Residue replacements in a nanobody directed at a leucine-rich repeat protein

A loop phenylalanine stood out at the target site, where the first and third complementarity-determining regions (CDR1 and CDR3) of the starting nanobody both rested against its ring. The target was a disease resistance R13L4/SHOC-2-like LRR domain-containing protein from Flavobacteriaceae, possibly represented here by a single domain. Every structure and binding effect described below was predicted by computation, and none was measured.

Target sequence: MRLLTFITALSITATATFAQVSQEEKDALTDLYITTNGENWVHTWDLNEPVKTWHGITVKDNNVVEINLLFNNLNGEIPTSVGNLEHLEKLELSFNKLSGEIPTTVGNLEDLKVFAVNGNQLEGVIPSSFGQLSNLEQLHLSSNSLEGTIPVAIGNLENLEVLNLFDNNLGGTIPYALVGSESLKKLVIAENEITNTEAFAEVLLFEKDVDNPAFKNPGTFAPAKTVIATETSDDEN

Starting nanobody: QVQLVESGGGLVQAEGSLRLSCLVSGDIFDFLVAGWYRQAPGKQREFVARITGQGRIRYADSVRGRFTISKDNSKKTLYLQMGSLQPEDTAVYYCRLGFYIEYWGQGTQVTVSS

Predicted starting complex, target first:
């Protein structure tokens, strides 16, 4: 008589933990789904399926390493639990309807190389916690309603190659530490109220370069040695 | 899927005016930089004007004071009001949407006769 057969059926609960993403990471992705109206996305998730099958999710060694939800009709706020995706290398949420603030918990994403939220309705400040992202190579925040200044802590990002802040409500000055950056190749600050651009002439793109139809988009990862110069006219009406 | 359709081109006398329209399909129009470019025969495509998602406007020096860019988010339409047209404004005019990822229309012909 095999009471063990019933126990081996209960031991199949161990297969639920077999070769899958942690519950903490799954909960963070589920929060993103919920807070951004996931049932109405262009490409939605079936939350009953393994995370590795979800649209835009890349899993490596049972860790979520990439989220790519470009043009997916995300409508709502980025949840603070996004910071629980400790192995995340790329977060691409550009061209959605994201609102509210960038959560300060993004600073917990120590492996993050690319953060892209271009073309949303994000507001508030750039979190100074981005300065904790020692592996960050590209920061794309263009075409939002971000305000305040560029945090001084951004100047500590030794691997930062692209800082794209085009078309926001930012003011103040570029952090001086960025002048000596050996990694910075592209600084896009046009269509803001930022000053002190003279110290960055070699890495700034001029307005003509941005508007030139032969110019490569900064977000296409094409290597570029020029950056955008600040546009100065409030009176172009 | 995003499609851009220009209209309003045609033949006009020097010093005349035209209004170009660019109708955008899709929900992304409101946030993106939108602009007009032109290409005369045998020349490279050049910038004319743009308006950002925040409403900031820039013109090429050659059209400043003669052309006016605007948009209507409710109609998903970009406009270019062209006044004081000269023969050198003769070109195919293209609308562009986006900066990070970009979309182009098929173009509309503007011909300014002397």
């Amino acid at each position: 008589m095999r009471l063990l057969t019933f126990i081996t059926a209960l031991s199949i609960t161990a297969t639920a933990t077999f070769a899958q993403v942690s519950q903490e990471e799954k909960d963070a992705l589920t929060d993103l789904y919920i807070t951004t109206n996931g049932e109405n996305w262009v490409h939605t998730w079936d939350l009953n399926e393994p995370v590795k099958t979800w649209h835009g999710i890349t899993v490596k060694d049972n860790n979520v390493v990439e989220i790519n939800l470009l043009f997916n009709n995300l409508n709502g706020e980025i949840p603070t639990s996004v910071g629980n995706l400790e192995h995340l290398e790329k977060l691409e949420l550009s061209f959605n309807k994201l609102s509210g603030e960038i959560p300060t918990t993004v600073g917990n994403l120590e492996d993050l190389k690319v953060f892209a939220v271009n073309g949303n309705q994000l507001e508030g400040v750039i979190p100074s916690s981005f300065g904790q992202l020692s592996n960050l190579e590209q920061l794309h925040l263009s075409s939002n309603s971000l305000e305040g200044t560029i945090p001084v802590a951004i100047g500590n990002l030794e691997n930062l190659e692209v800082l794209n802040l085009f078309d926001n409500n930012l003011g103040g000055t570029i952090p001086y530490a960025l002048v000596g950056s050996e990694s910075l190749k592209k600084l896009v600050i046009a269509e803001n109220e930022i000053t002190n651009t003279e110290a960055f002439a070699e890495v700034l793109l001029f307005e003509k370069d941005v508007d030139n139809p032969a110019f490569k988009n900064p977000g296409t990862f094409a290597p570029a040695k020029t950056v955008i110069a600040t546009e100065t006219s409030d009176d172009e009406n | 899927q995003v499609q851009l359709v220009e209209s309003g081109g045609g033949l006009v006398q020097a010093e005349g005016s035209l209004r170009l329209s660019c109708l955008v399909s899709g929900d992304i129009f409101d946030f993106l930089v939108a602009g007009w470019y032109r290409q005369a025969p045998g020349k490279q495509r050049e910038f004319v004007a743009r308006i950002t998602g925040q409403g900031r406007i820039r013109y090429a020096d050659s059209v400043r004071g003669r052309f006016t860019i605007s948009k209507d988010n409710s109609k998903k339409t970009l406009y270019l009001q062209m006044g004081s047209l000269q023969p050198e404004d003769t070109a195919v005019y293209y609308c562009r949407l986006g900066f990070y990822i970009e979309y182009w229309g098929q173009g509309t012909q503007v011909t300014v006769s002397s």

Residues are numbered sequentially along each chain, without an antibody numbering scheme. The central phenylalanine was target Phe95, which formed a nonpolar patch with Leu70 and Phe71. CDR2 faced a more polar region around target Asp167 and Glu191. Each design carried one replacement and was compared with the incumbent, the best design up to that point.

(1) D30E left computed binding about the same. Neither the original aspartate nor the longer glutamate at this CDR1 position held a steady contact with the target. Elsewhere, binder Arg56 gained a hydrogen bond to target Asn169, while binder Asp27 lost its salt bridge to target Lys97. Exchanging one acid for another outside the contact surface appeared to matter little, and the starting design remained the incumbent.

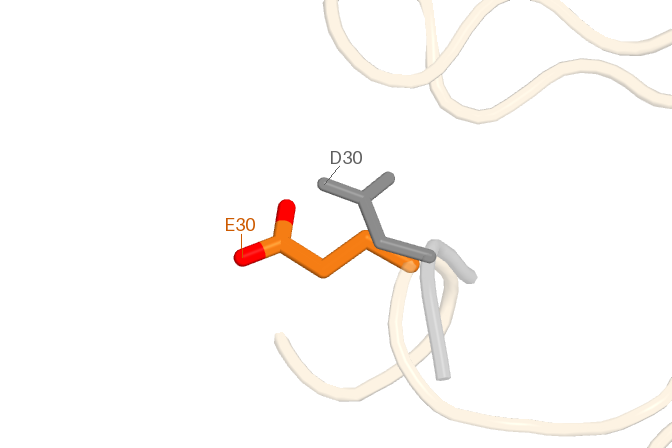
D30E is shown with no target residue near enough to draw; in the close-ups the old side chain is gray, the new one orange and target residues blue. Dashes in these pictures mark polar contacts in a single prediction; the discussion ignores those that don't recur across predictions.

(2) With I101T, the modelled interface deteriorated. Ile101, in CDR3, had lain against target Leu70, Phe71 and Phe95, whereas the threonine variant could not be placed on the target with confidence. Threonine retains a branched shape but brings a hydroxyl group, which plausibly suited this oily patch poorly. Isoleucine was retained.

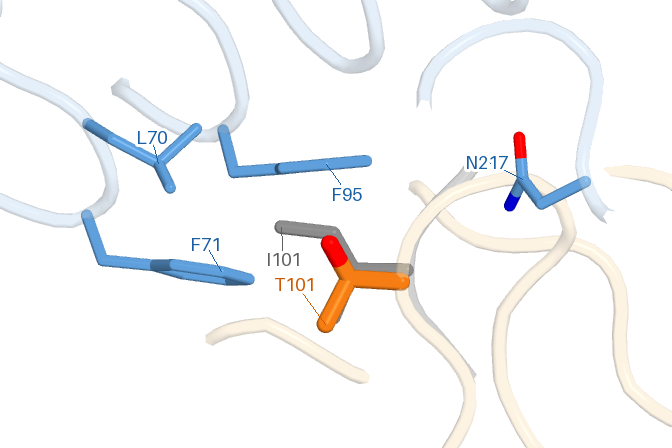
The I101T variant is laid onto the earlier pose, beside target Leu70, Phe71, Phe95 and Asn217.

(3) R56D sent computed binding sharply down. Arg56, in CDR2, had formed salt bridges with target Asp167 and Glu191 and hydrogen bonds to the backbone of Asn168 and Glu191. No reliable binding arrangement emerged for the aspartate variant. The likely cause was that a short, negative side chain both forfeited these bonds and faced an acidic surface that would repel it. The replacement was discarded.

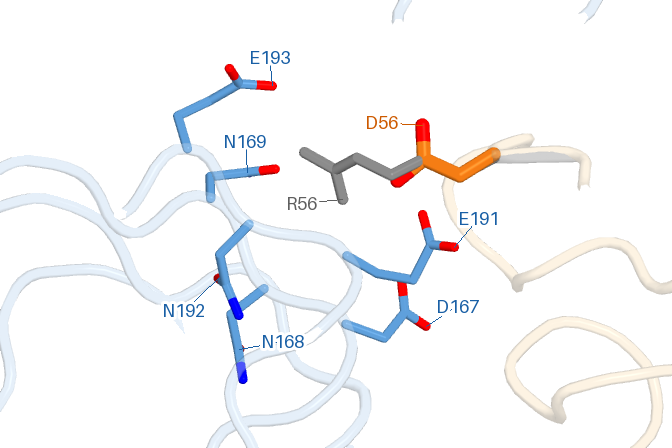
The R56D variant is overlaid on the earlier pose, near target Asp167, Asn168, Asn169 and Glu191.

(4) G53P improved the modelled interface greatly. Gly53, in CDR2, had made a backbone hydrogen bond to target Asp167; proline, which has no amide hydrogen to donate, instead leaned on Ser143. The nanobody shifted, and its Phe31 left target Gln121 and gained contacts with Phe71, Phe95 and Asn96. Binder Asp27 lost its salt bridge to target Lys97, and binder Tyr103 drew back from target Phe71. Proline may have stiffened CDR2 in a shape that allowed better aromatic packing by CDR1. This design became the incumbent.

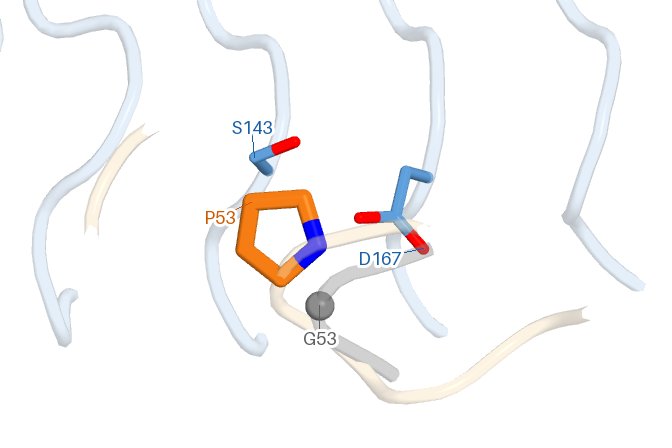
G53P is shown with target Ser143 and Asp167.

(5) Computed binding went up with I28V. This CDR1 residue rested on target Phe71 both before and after, so the contacts did not explain the gain. Valine is one carbon smaller than isoleucine and, like it, branches next to the backbone; it may simply have fitted more comfortably beside the ring. The replacement was carried forward alongside G53P.

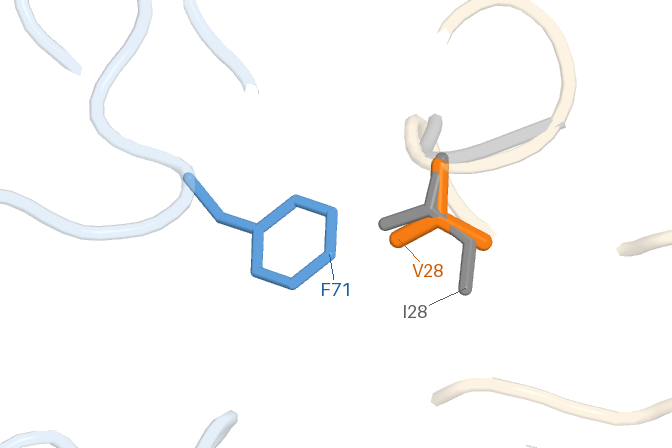
I28V is shown beside target Phe71.

(6) Y100M brought computed binding down. In the incumbent, Tyr100 of CDR3 was hydrogen-bonded to target Glu92 and also lay against Phe95, Asn118, His140 and Asn217. Methionine only grazed target Lys186. In the shifted pose, binder Val33, Arg96 and Phe99 found new contacts, but Ile101 came off target Phe95. A flexible chain apparently could not stand in for a broad ring tipped with a hydroxyl, and tyrosine was kept.

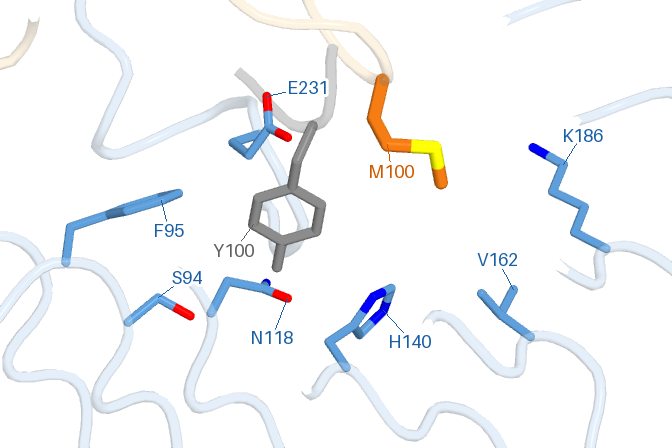
Y100M is shown among target residues including Phe95, Asn118, His140 and Lys186.

(7) The modelled interface deteriorated after Q54Y. Gln54, in CDR2, had hydrogen-bonded to the backbone of target Asn144 and, through its own backbone, to Asp167. Tyrosine lay across Ser143, Asn144 and Asp167 and bonded instead to Ser145 and the backbone of Asn120, with a shift in pose. Its wider reach did not help, perhaps because so long a side chain could be accommodated only by giving up the bonds to Asn144 and Asp167. The incumbent stood.

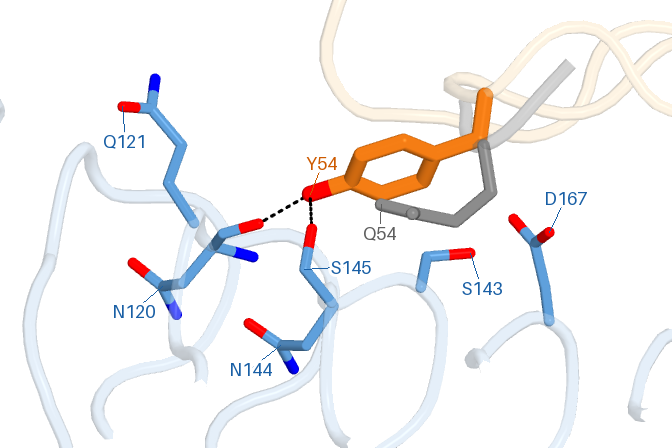
Q54Y is shown with target Asn120, Ser143, Asn144, Ser145 and Asp167.

(8) Under Y100I, computed binding went down steeply. Of the target residues that Tyr100 had touched, isoleucine reached only His140, and the hydrogen bond to Glu92 disappeared. As the pose moved, binder Arg58 lost its salt bridge to target Asp211 and binder Phe31 lost contact with target Asn96. Together with the methionine result, this suggested that hydrophobicity alone was insufficient here, although neither design separated the value of the ring from that of the hydroxyl. Tyrosine again stayed.

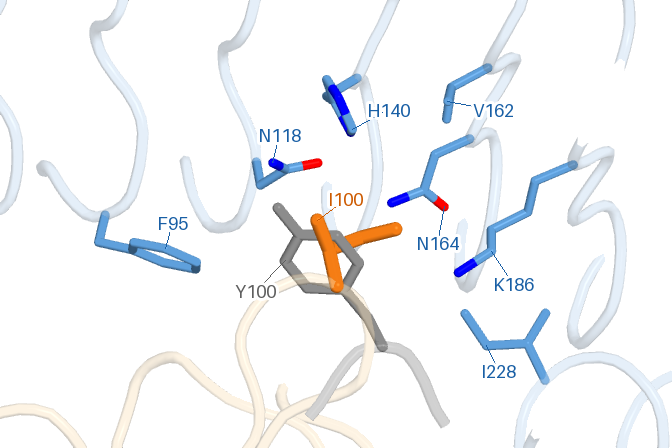
Y100I is shown among target residues including Phe95, Asn118 and His140.

(9) Y103S caused the modelled interface to deteriorate. Tyr103, at the end of CDR3, had only brushed target Phe71, and serine made no lasting contact. The pose changed, however: binder Tyr100 lost its bond to target Glu92 and its contact with His140, while binder Gln54 gained contacts along target Ser143 to Ser145. Tyr103 may therefore have acted indirectly, by supporting the loop that presents Tyr100. It was left in place.

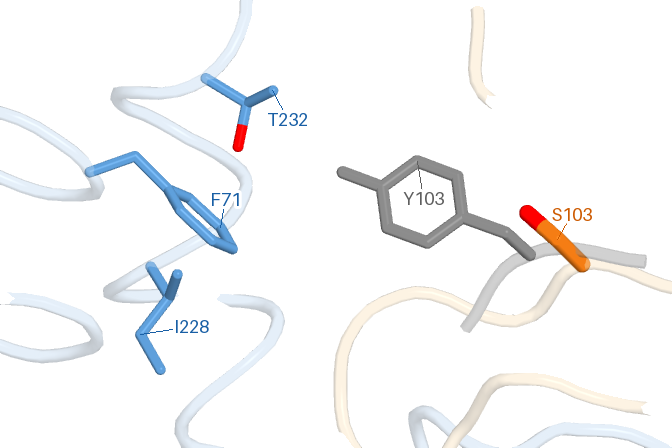
Y103S is shown with target Phe71, Ile228 and Thr232.

(10) I101V made no appreciable difference to computed binding. The shorter CDR3 side chain still met target Phe95 but no longer reached Leu70 or Phe71. Valine is close to threonine in size and shape, so the contrast with I101T, although that was made in an earlier incumbent, suggested that nonpolar character mattered more than reach. The incumbent kept isoleucine.

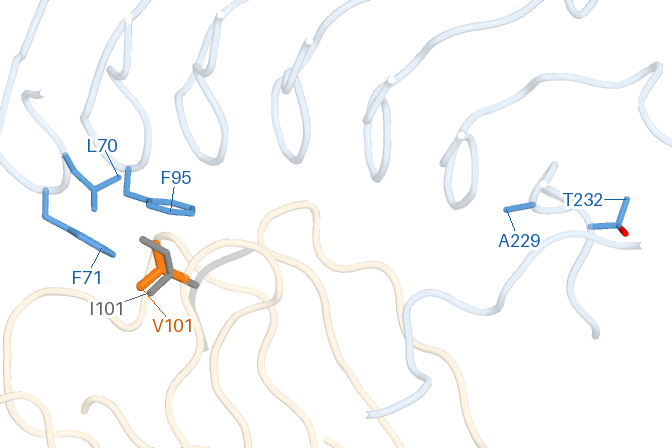
I101V is shown near target Leu70, Phe71 and Phe95.

(11) The modelled interface deteriorated severely with V28L. Valine had touched target Phe71, and leucine touched Phe95 as well, but the nanobody was displaced. Binder Arg58 left target Glu207, Lys208 and Asp211 and paired with Glu191 instead. Leucine has the same mass as the original isoleucine but branches farther from the backbone, so shape probably counted along with size at this CDR1 position. Valine was retained.

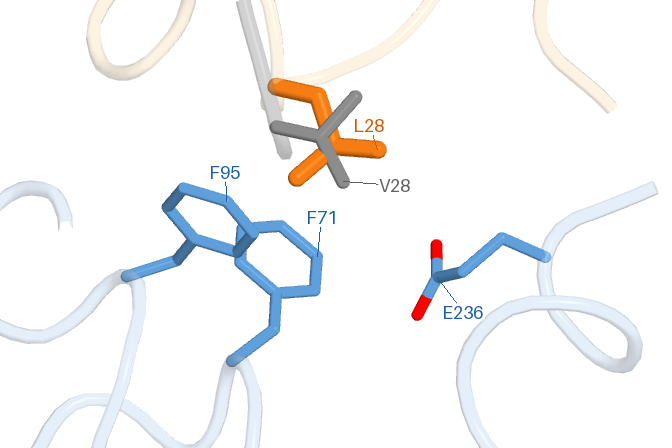
V28L is shown with target Phe71, Phe95 and Glu236.

(12) Q54H sent computed binding up. Like glutamine, histidine hydrogen-bonded to target Asp167 and to the backbone of Asn144, and it added packing against Ser143 and Asn144. The pose shifted, bringing binder Val33 onto target Phe166 and taking framework Tyr37 away from target Asp211 and Pro213. The compact polar ring seemed to supply the packing seen with tyrosine while preserving the hydrogen-bond partners that tyrosine had lost. This design became the incumbent.

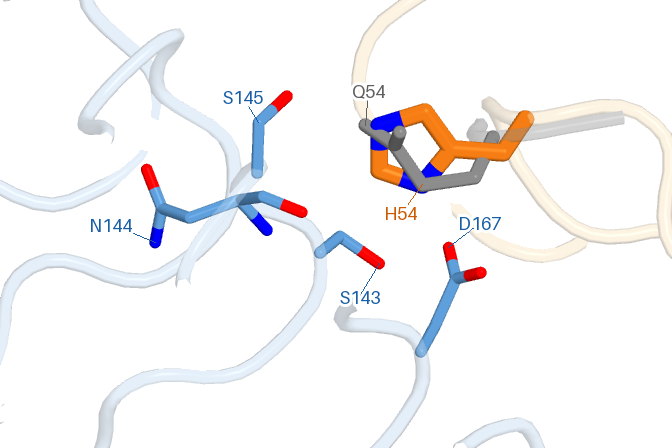
Q54H is shown with target Ser143, Asn144, Ser145 and Asp167.

(13) Computed binding went down with F31S. Phe31, in CDR1, had been seated against target Phe71, Phe95 and Asn96, whereas serine touched only Gly119. In the altered pose, binder Asp27 regained its salt bridge to target Lys97 and binder Tyr103 settled on target Phe71. These gains apparently did not compensate for removing a large ring from the aromatic patch, and phenylalanine was kept.

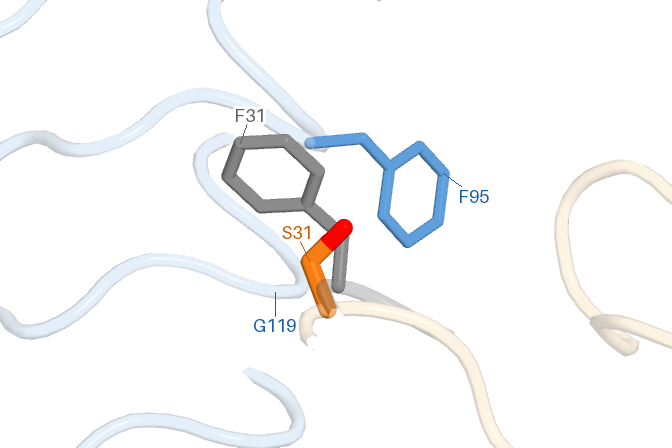
F31S is shown with the old binder laid onto the new pose, near target Phe95 and Gly119.

(14) R50P produced a large deterioration in the modelled interface. Arg50, at the start of CDR2, had lain along target Phe166 and formed a salt bridge with Glu191; proline kept no stable contact. The pose shifted, and binder Phe99 moved from target Phe166 to Val188. The loss of charge and reach probably contributed, and proline may also have disturbed the backbone leading into the loop. The replacement was not adopted.

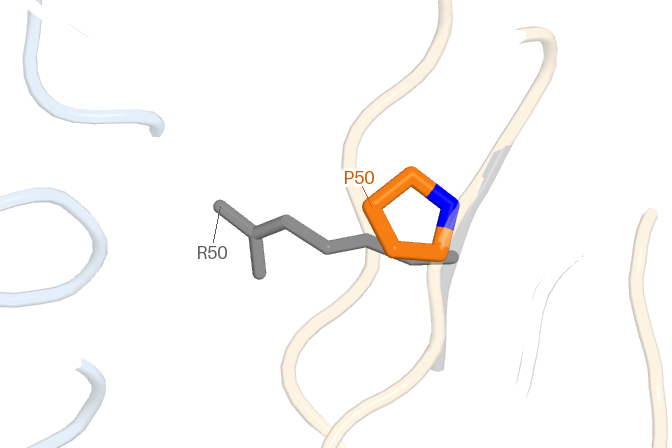
R50P is shown with the old binder laid onto the new pose and no target residue close enough to draw.

The best design overall was design 12, which combined I28V, G53P and Q54H. Its computed binding was far above that of the starting nanobody, and its interface was predicted with confidence.

Final nanobody: QVQLVESGGGLVQAEGSLRLSCLVSGDVFDFLVAGWYRQAPGKQREFVARITPHGRIRYADSVRGRFTISKDNSKKTLYLQMGSLQPEDTAVYYCRLGFYIEYWGQGTQVTVSS

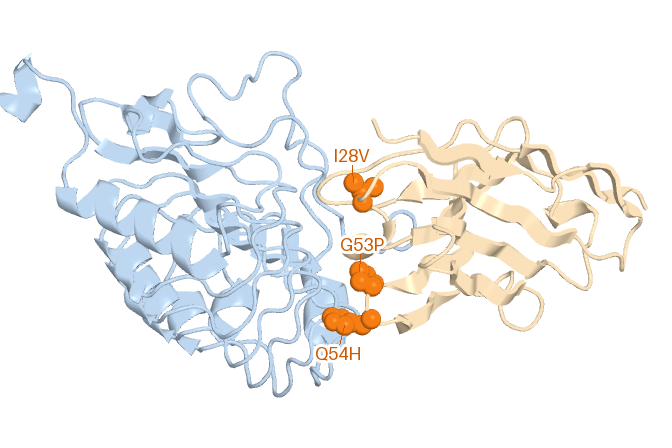
The whole final complex is shown with the target in pale blue, the binder in pale orange and the side chains that differ from the start as orange spheres.

Against the target's Leu70, Phe71 and Phe95 patch, the predictions favored nonpolar binder residues of suitable shape: a small valine at 28, an aromatic ring at 31, and isoleucine or valine at 101. They favored tyrosine at 100, spanning target Phe95, Asn118 and His140 and bonding to Glu92, with Tyr103 retained as a possible support. Binder Leu32, Val33 and Phe99 added packing on target Phe95 or Phe166 but were never varied. Opposite the acidic Asp167 and Glu191, the predictions favored arginines at 50 and 56, and beside target Ser143 and Asn144, proline at 53 and a compact, hydrogen-bonding histidine at 54. They weighed against an acid at 56, proline at 50, leucine at 28, tyrosine at 54, aliphatic substitutes at 100, and small polar residues at 31, 101 or 103.